Substitutions in a nanobody designed against 4,4'-diaponeurosporenoate glycosyltransferase

The target is 4,4'-diaponeurosporenoate glycosyltransferase: MIDVFAVIVPAHNEEDEIKGCLESVMASVSYARHTSAVAHIRVIVVADACTDSTLDLVTDFASRNPIVEVVTVSFNNVGIARNTAAEYFIGQRGIHTQPALDAMWLAFTDADSRVPEHWIASQIRHAELGVDCVVGTVAPRPETGSSELLAKWHAAHELGEDHPFVFGANLGVRGSYFELVDGIPPLPCGEDAALVAAVLDAGGRVLRTDTCRVLTSARLEGRAAGGFSAYLQELA

The starting nanobody, numbered sequentially along its chain, is: QLQLVESGGGLVQAGGSMRLSCAASGSISNRWMGWHRQAPGKQRELVAAIYGDYTDYDDSVKGRFTISRDNTKNTVYLQMNSLKVEDTAVYYCARTFYGIYEAAYWGQGTQVTVSS

Predicted starting complex, target first:
């Protein structure tokens, strides 16, 4: 059912995190190749307005991993970076037929996140059962925040099946539905929730699941509280 | 299937202005849209692209051309000012893929001729 799978990773100044992220993605690629009939997997890193070593690190990683490709942009906007990479990937395939788009999957994670080994395979399995959009869960990585911060976060976020959240770091969509809803809107924020809502409104099957939980940095810079809080508020 | 129809081309003297329009048969609000051109004997080249408020221009037209859009009419515009003879080309509206200058859907083209 899924023949082509693209992992899209927007990155802005994540020199300390990007290697760990890509290593977790590559482990998920390896697992999916052993457990599914997916023919092609690509990883597209969008280096967006980087001023640190992120671009150099990703370029080096891509030189050693042929399925990893770097796209350099200057939007400084995660939603625009995600949409641009998705459109780039679709354009590279040159196939816009309904059957080809129905067999295509676009999955998003962030440069400071770690995906579980079964992340790609889990989404392929859901797609084979007729799911058109997978809305996964995100939790803070235990080693990146204090026990008190982590406890507060989990007290405020009841994760599980049918959870009410949309996390841009754990989102997957069938290519045909991405095209049908005209992609990701150019919003300053809330673009991920807007995509999910559009798929649902178009009659797509949206699955809110905890089967492929992503771990993301709890450090700092609005990363722990601001990023998650702002994101979750847009969902509600 | 998305259809794109260009209009507004024609003959103009050097230094003049012209506005091209591209009407789309469906929504284009969340897509990179672009204007490409093909001069006689040359390859088709991207002139300008737009996505939301973000625009990108070929260096040869920066400061002279402005791409814009009206999402309520599913229409993209190219305002061309200070036209030069070398701007003479067939202009194509496209849903374009940023970064590789390839298009998913093309219009039929509209001729722009700049006379000295």
């Amino acid at each position: 059912m899924i023949d082509v799978f693209a992992v899209i990773v927007p990155a802005h100044n994540e020199e300390d995190e990007i290697k760990g992220c890509l290593e977790s993605v590559m482990a998920s690629v390896s697992y999916a190749r052993h457990t599914s009939a997916v023919a092609h997997i690509r990883v597209i890193v969008v280096a967006d307005a980087c001023t640190d070593s992120t671009l150099d690190l990703v370029t080096d990683f891509a030189s050693r991993n042929p399925i990893v490709e770097v796209v350099t942009v200057s939007f400084n906007n995660v939603g625009i970076a995600r949409n641009t990479a998705a459109e780039y990937f679709i354009g590279q395939r040159g196939i816009h037929t309904q059957p080809a788009l129905d067999a295509m999957w676009l999955a998003f994670t962030d440069a400071d996140s770690r995906v579980p080994e079964h992340w790609i395979a889990s989404q392929i399995r859901h797609a084979e059962l007729g799911v058109d959009c997978v809305v996964g869960t995100v939790a803070p990585r235990p080693e990146t925040g204090s026990s008190e911060l982590l406890a507060k976060w989990h007290a405020a976020h009841e994760l599980g099946e049918d959870h009410p959240f949309v996390f841009g770091a754990n989102l997957g969509v069938r290519g045909s539905y991405f095209e049908l809803v005209d992609g990701i809107p150019p919003l300053p924020c809330g673009e991920d929730a807007a995509l999910v809502a559009a798929v649902l409104d178009a009659g797509g099957r949206v699955l809110r699941t905890d089967t492929c939980r992503v771990l993301t940095s709890a450090r700092l810079e609005g990363r722990a509280a601001g990023g998650f809080s702002a994101y979750l508020q847009e969902l509600a | 299937q998305l259809q794109l129809v260009e209009s507004g081309g024609g003959l103009v003297q050097a230094g003049g202005s012209m506005r091209l329009s591209c009407a789309a048969s469906g929504s284009i609000s969340n897509r990179w849209m672009g204007w490409h051109r093909q001069a006689p004997g040359k390859q088709r080249e991207l002139v300008a692209a737009i996505y939301g408020d973000y625009t990108d221009y070929d260096d040869s037209v920066k400061g002279r051309f402005t791409i814009s859009r009206d999402n309520t009419k599913n229409t993209v515009y190219l305002q061309m000012n200070s036209l030069k003879v070398e701007d003479t080309a067939v202009y194509y509206c496209a849903r374009t893929f940023y970064g590789i200058y390839e298009a998913a859907y093309w219009g039929q083209g509209t001729q722009v001729t700049v006379s000295s």

All structures and binding effects here are computed rather than measured, and may be mistaken.

Mutant 1 combines Y54→W, R95→K and I100→R. Binder Y54 rests against target F75 and I80, R95 forms a salt bridge with target E179, and I100 meets target Y88 and G91. Is binding stronger or weaker?

Prediction: Weaker than the start, which remains the best design so far. No reliable bound arrangement emerges, so contacts cannot show which substitution is responsible.

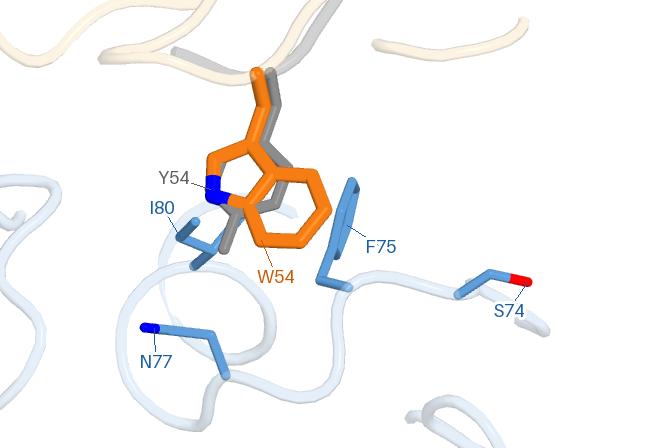
Y54→W near target F75 and I80, with the old side chain gray, the new one orange and target residues blue. Only one of the repeated predictions is pictured each time, with dashes for its possible hydrogen bonds; the description keeps to bonds found in a majority of the models.

Mutant 2 carries N30→I and Y54→V. Binder N30 hydrogen-bonds with target N83 and D182 and lies against I184 and P185, while Y54 covers target F75 and I80. Could this pair tighten the hold?

Prediction: No, the hold is far looser, and the binder's placement is uncertain. Isoleucine lacks asparagine's hydrogen-bonding amide, which may contribute, though neither substitution is isolated.

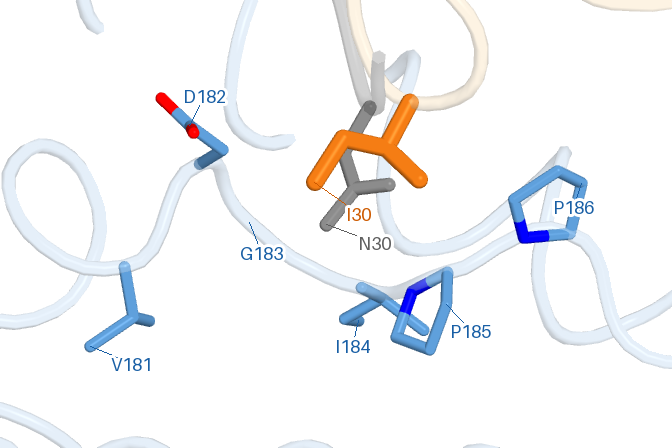
N30→I beside the target stretch from V181 to P186.

Mutant 3 has W32→V, Y51→F and Y101→R. Binder W32 touches target F75 and hydrogen-bonds to T84. Binder Y51 lies against target I80 and P186 and hydrogen-bonds to N83 and the I184 backbone. Binder Y101 has no lasting contact. Does this mutant bind more tightly or more loosely than the start?

Prediction: Far more loosely, with no dependable complex. Losing the indole at 32 and the hydroxyl at 51 plausibly costs both packing and hydrogen bonds.

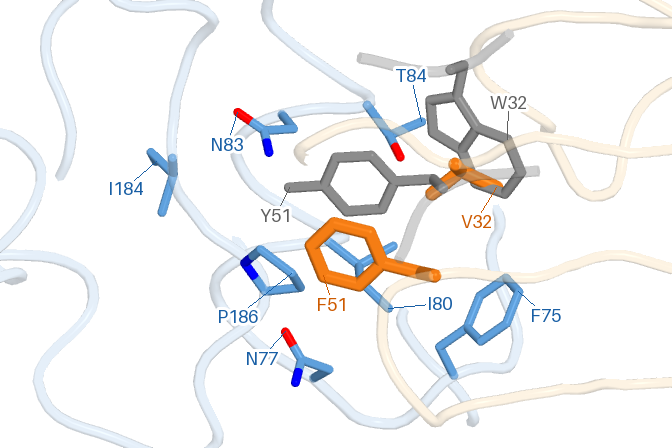
Y51→F and W32→V among target F75, I80, N83 and T84.

Mutant 4 makes only E102→R, at a binder position with no steady target partner. Should it bind any differently from the best design so far?

Prediction: No, about the same, so the start is kept. R102 hydrogen-bonds to the backbone of target G91. Other contacts appear too, but binder N30 and Y51 give up some packing, and the gains and losses may cancel.

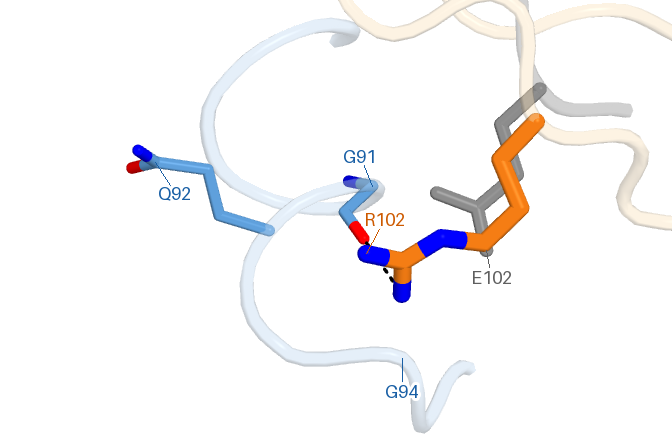
E102→R near target G91, Q92 and G94.

Mutant 5 makes only R31→S. Binder R31 forms salt bridges with target E87, E179 and D182. Is complex formation favored or disfavored?

Prediction: Strongly disfavored, and the binder finds no settled position. The starting design appears to depend on this long, positive side chain to engage the acidic cluster, which a short, neutral serine cannot span.

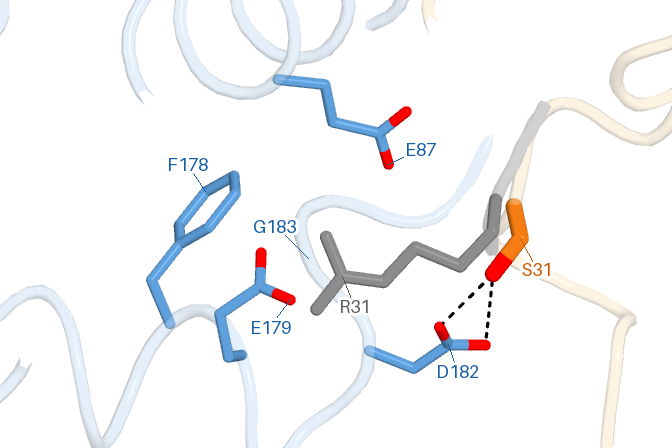
R31→S facing target E87, E179 and D182.

Mutant 6 pairs S27→N with R95→K. Binder S27 hydrogen-bonds to target D182, and R95 pairs with target E179. Should we expect a boost in binding?

Prediction: No, expect a decline. N27 only grazes D182, and K95 holds no steady contact. Lysine keeps the charge but loses the salt bridge, suggesting that arginine's reach and broad tip matter, although position 27 may share the cost.

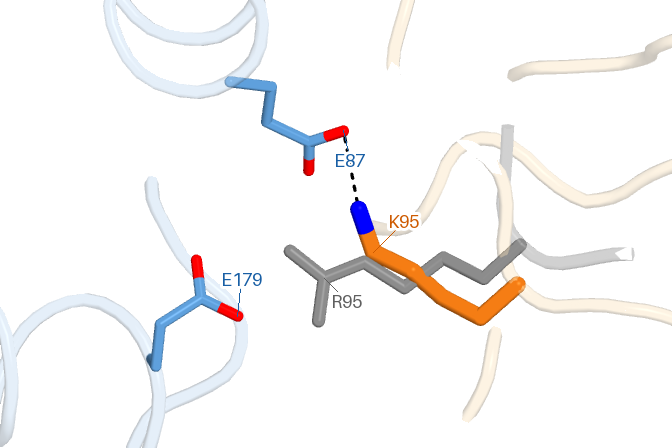
R95→K near target E87 and E179.

Mutant 7 makes only N30→H. Binder N30 sits along target D182, I184 and P185, with hydrogen bonds to D182 and N83. Which word fits its binding, stronger or weaker?

Prediction: Weaker. H30 keeps the same contacts, so they do not explain the result. The larger ring may simply fit this target loop less comfortably.

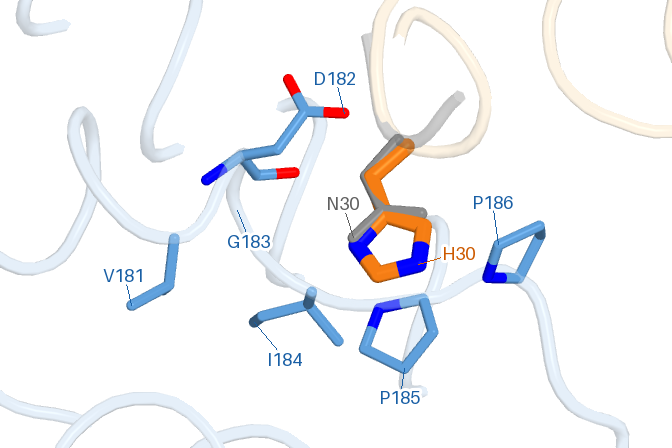
N30→H alongside target D182, I184 and P185.

Mutant 8 carries Y54→G and R95→N. Binder Y54 leans on target F75 and I80, and R95 bridges to target E179. Could these substitutions give a tighter hold?

Prediction: No, a much looser one, without a trustworthy bound structure. Glycine removes a packing side chain and asparagine removes a charge, and either loss could be responsible.

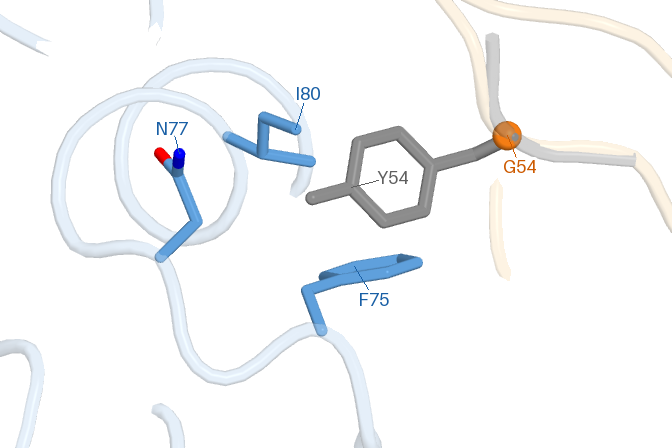
Y54→G laid onto the earlier design's pose, near target F75, N77 and I80.

Mutant 9 combines W32→V, Y51→F and F97→Y. Binder W32 contacts target F75 and T84, Y51 contacts target I80, N83, I184 and P186, and F97 nestles against target E87, I90, G91 and H96. Does it bind more tightly or more loosely than the best design so far?

Prediction: Far more loosely, with no clear placement. Mutant 3 shares W32→V and Y51→F and fares similarly, which casts suspicion on that pair without separating its members.

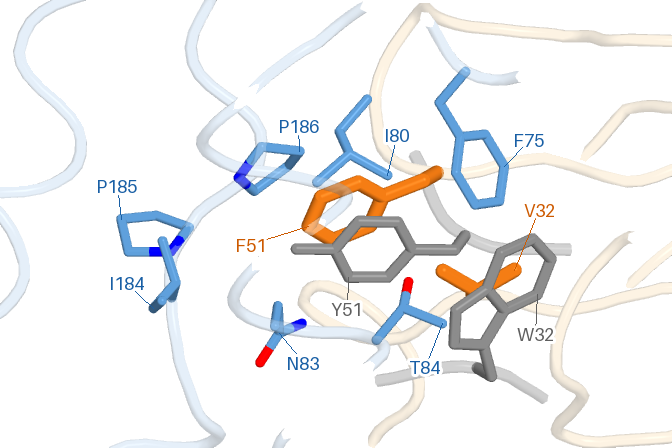
Y51→F and W32→V with target F75, N83, T84 and P186.

Mutant 10 has R31→M, W32→H and R95→H. Between them, the binder arginines pair with target E87, E179 and D182, while W32 meets target F75 and T84. For deciding what to keep, should this bind better or worse than the start?

Prediction: Far worse, and the complex is unresolved. Methionine is neutral and histidine mostly so, which probably leaves the acidic cluster short of positive partners. The smaller ring at 32 may add to the loss.

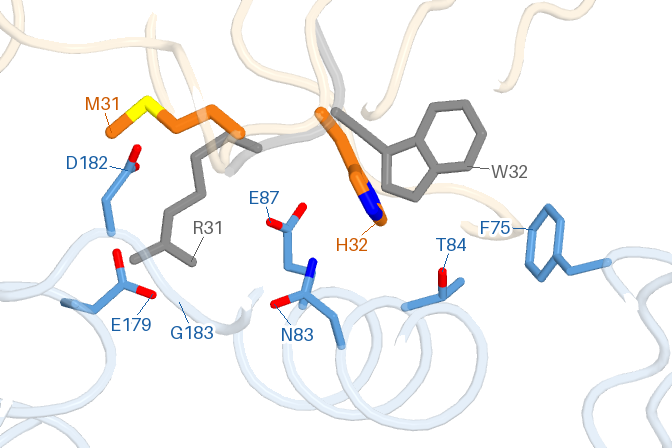
R31→M and W32→H laid onto the earlier design's pose, near target F75, T84, E87 and D182.

Mutant 11 brings together N30→H, G52→F and A104→Q. Binder N30 grips the target loop around D182, whereas G52 just brushes target P186 and A104 skims target H96. Do they favor or disfavor complex formation?

Prediction: They strongly disfavor it, leaving no reliable contacts to inspect. N30→H alone costs less, so the added bulk at 52 or 104 may deepen the loss in this combination.

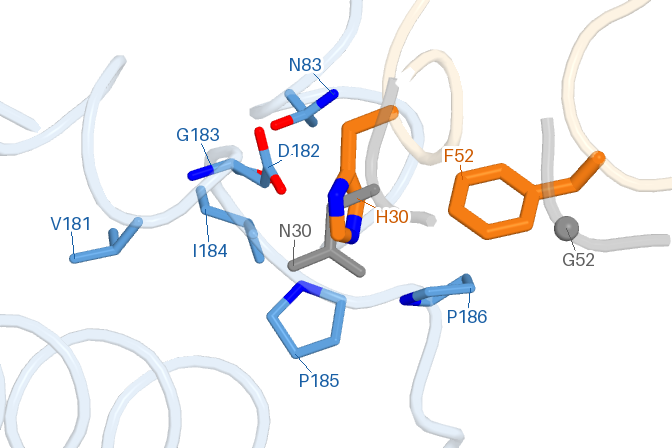
N30→H and G52→F around target N83, D182 and P186.

Mutant 12 carries R31→K, R95→N and F97→N. Binder R31 and R95 engage the target's acidic cluster, and F97 lies over target E87, I90, G91 and H96. Is a boost in binding likely?

Prediction: No, expect a steep decline, with no convincing bound position. A shorter cation, a missing charge and a lost aromatic surface could all contribute.

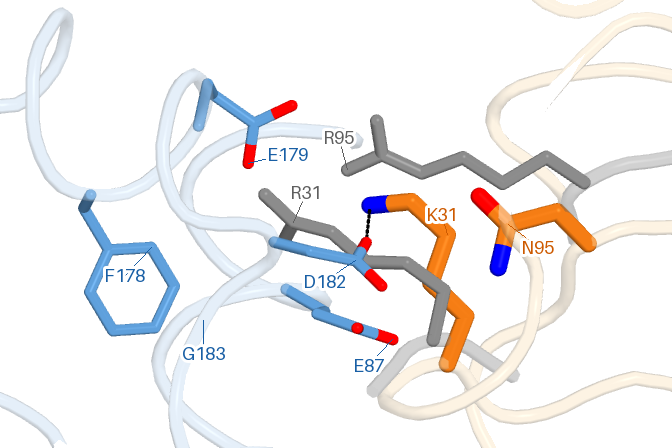
R31→K and R95→N opposite target E87, E179 and D182.

Mutant 13 pairs S27→I with R95→I. Binder S27 has a hydrogen bond to target D182, and R95 a salt bridge to target E179. Is binding stronger or weaker?

Prediction: Much weaker, so the start is still the best design so far. The placement is uncertain, but isoleucine can make neither polar interaction and probably suits these carboxylates poorly.

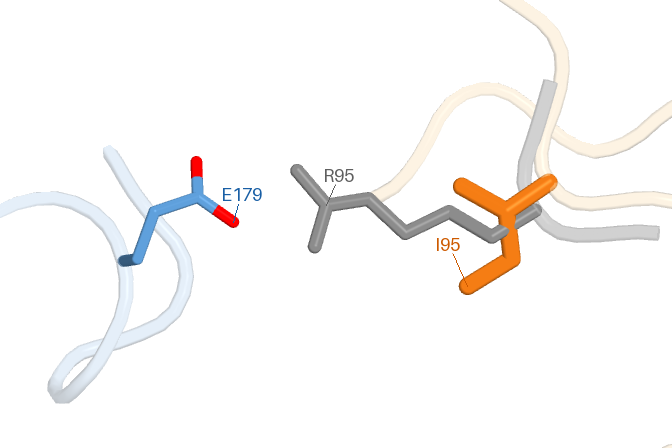
R95→I next to target E179.

Mutant 14 combines G52→Y, G99→L and I100→L. Binder G52 scarcely reaches target P186, G99 has no steady partner, and I100 touches target Y88 and G91. Could this set tighten the hold?

Prediction: Yes, the hold is tighter, and all three substitutions carry forward. Y52 rests on target P186, L99 fits against target V71, V73, T84 and Y88, and L100 adds target Q92 to the earlier contacts. Binder S27 loses its hydrogen bond, and N30 trades some packing for a hydrogen bond to the target I184 backbone. Covering a largely nonpolar patch with L99 is a plausible source of the gain, but the credit cannot be divided.

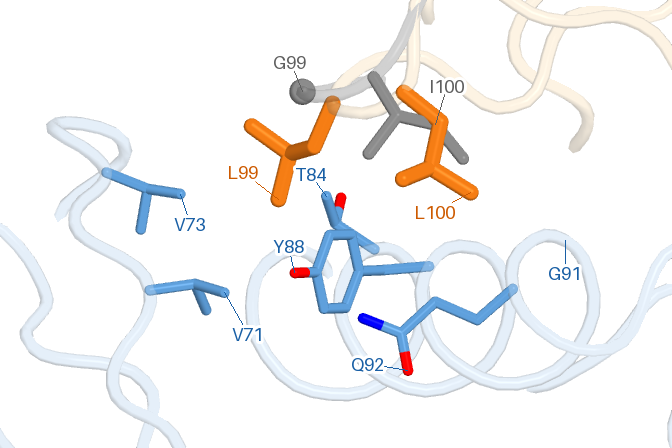
I100→L and G99→L with target V71, V73, T84, Y88, G91 and Q92.

Mutant 15 adds Y54→I to mutant 14. Binder Y54 sits against target F75 and I80. Does this bind more tightly or more loosely than the best design so far?

Prediction: More tightly, and I54 is kept. It touches the same target residues, while binder Y51 picks up packing against target P186 and a hydrogen bond to the I184 backbone, both also seen in the start. A compact nonpolar side chain may let the binder loop settle better. The earlier tryptophan, valine and glycine at 54 all come with other substitutions, so their own effects remain unknown.

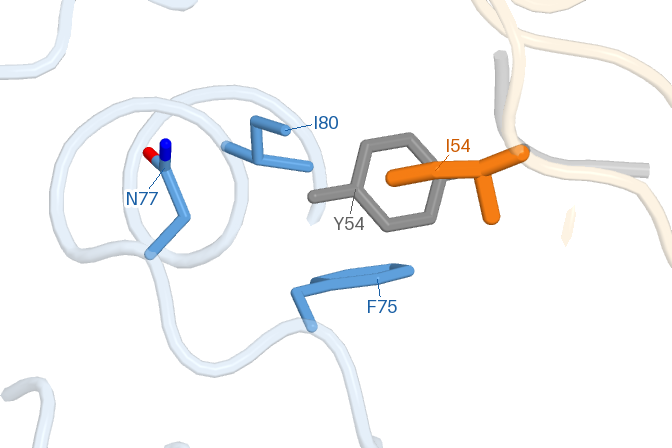
Y54→I beside target F75, N77 and I80.

Mutant 16 adds Y52→A and E102→R to mutant 15. Binder Y52 contacts target P186, and E102 has no lasting contact. Should it bind better or worse than the best design so far?

Prediction: Better, so both substitutions stay. A52 still reaches P186, R102 hydrogen-bonds to the target G91 backbone, and binder N30 gains packing against target D182 and P185 while losing its bond to I184. A large ring at 52 seems unnecessary. E102→R alone is about neutral in the start, so the gain may come from alanine, the pairing or the changed surroundings.

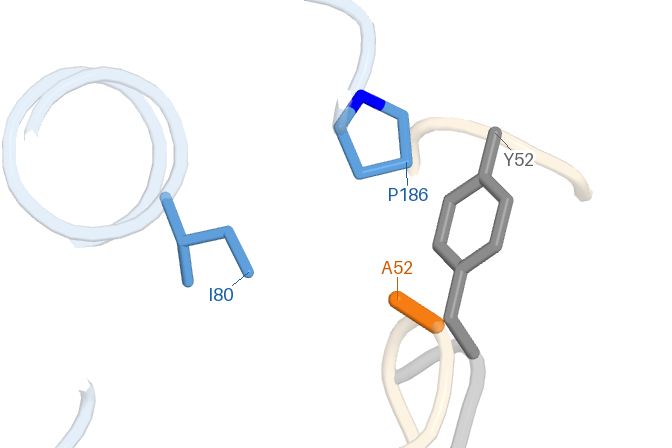
Y52→A near target I80 and P186.

Mutant 17 adds R31→S, Y51→I and Y101→R to mutant 16. Here binder R31 contacts only target D182, through packing and a salt bridge. Binder Y51 touches target I80 and P186 and hydrogen-bonds to N83 and I184, while binder Y101 has no steady partner. Is complex formation favored or disfavored?

Prediction: Favored, and all three are kept. S31 hydrogen-bonds to target D182, I51 lies against target I80, and R101 makes no lasting contact. Binder N30 now reaches target P186, and R95 gains a salt bridge to target D182. R95 may be taking over the acidic cluster, which would explain why R31→S is tolerated here despite its large cost in the start. No single substitution can claim the gain.

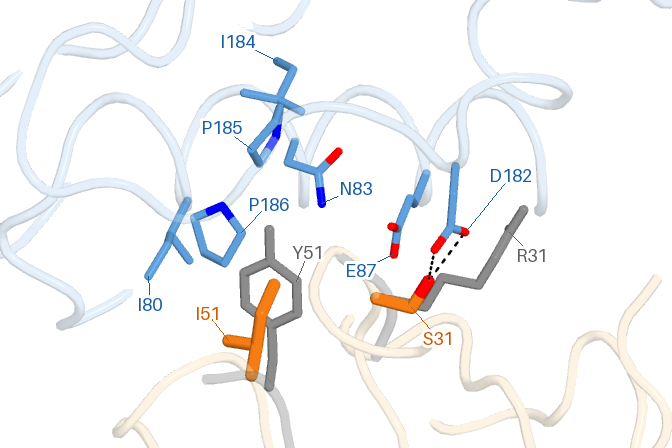
Y51→I and R31→S among target I80, N83, E87 and D182.

Mutant 17 is the best overall, with a confidently modelled interface and far better predicted binding than the start. It carries R31→S, Y51→I, G52→A, Y54→I, G99→L, I100→L, Y101→R and E102→R.

Its sequence is: QLQLVESGGGLVQAGGSMRLSCAASGSISNSWMGWHRQAPGKQRELVAAIIADITDYDDSVKGRFTISRDNTKNTVYLQMNSLKVEDTAVYYCARTFYLLRRAAYWGQGTQVTVSS

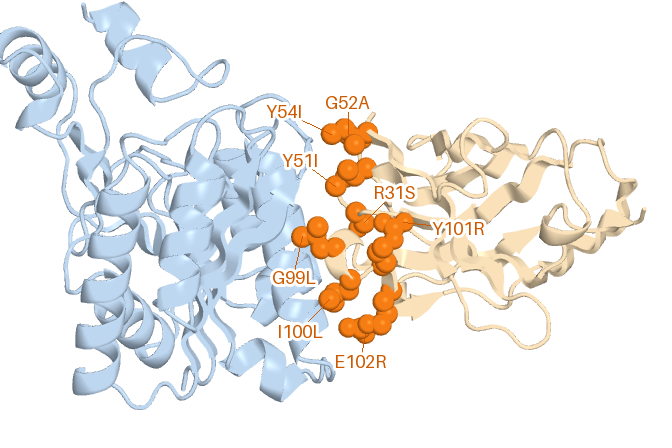
The whole final complex, with the target pale blue, the binder pale orange and side chains that differ from the start as orange spheres.

The predictions favor a binder that combines a positive partner for the target's acids with broad nonpolar packing. Binder R95 pairs with target E87, E179 and D182, while the small polar N30 and S31 hydrogen-bond to the D182 loop. Among the binder's aromatics, W32 and Y98 meet target F75, and F97 covers target E87, G91 and H96. Leucines at binder 99 and 100 suit the patch around target Y88, isoleucines at 51 and 54 suit target I80 and F75, and alanine at 52 is enough for target P186.

The predictions disfavor histidine in place of binder N30. Every mutant replacing binder W32, R95 or F97 also does worse, though none changes one of these alone. Giving up binder R31 looks costly while it is the main partner of the acidic cluster, so judge each substitution within the design that carries it.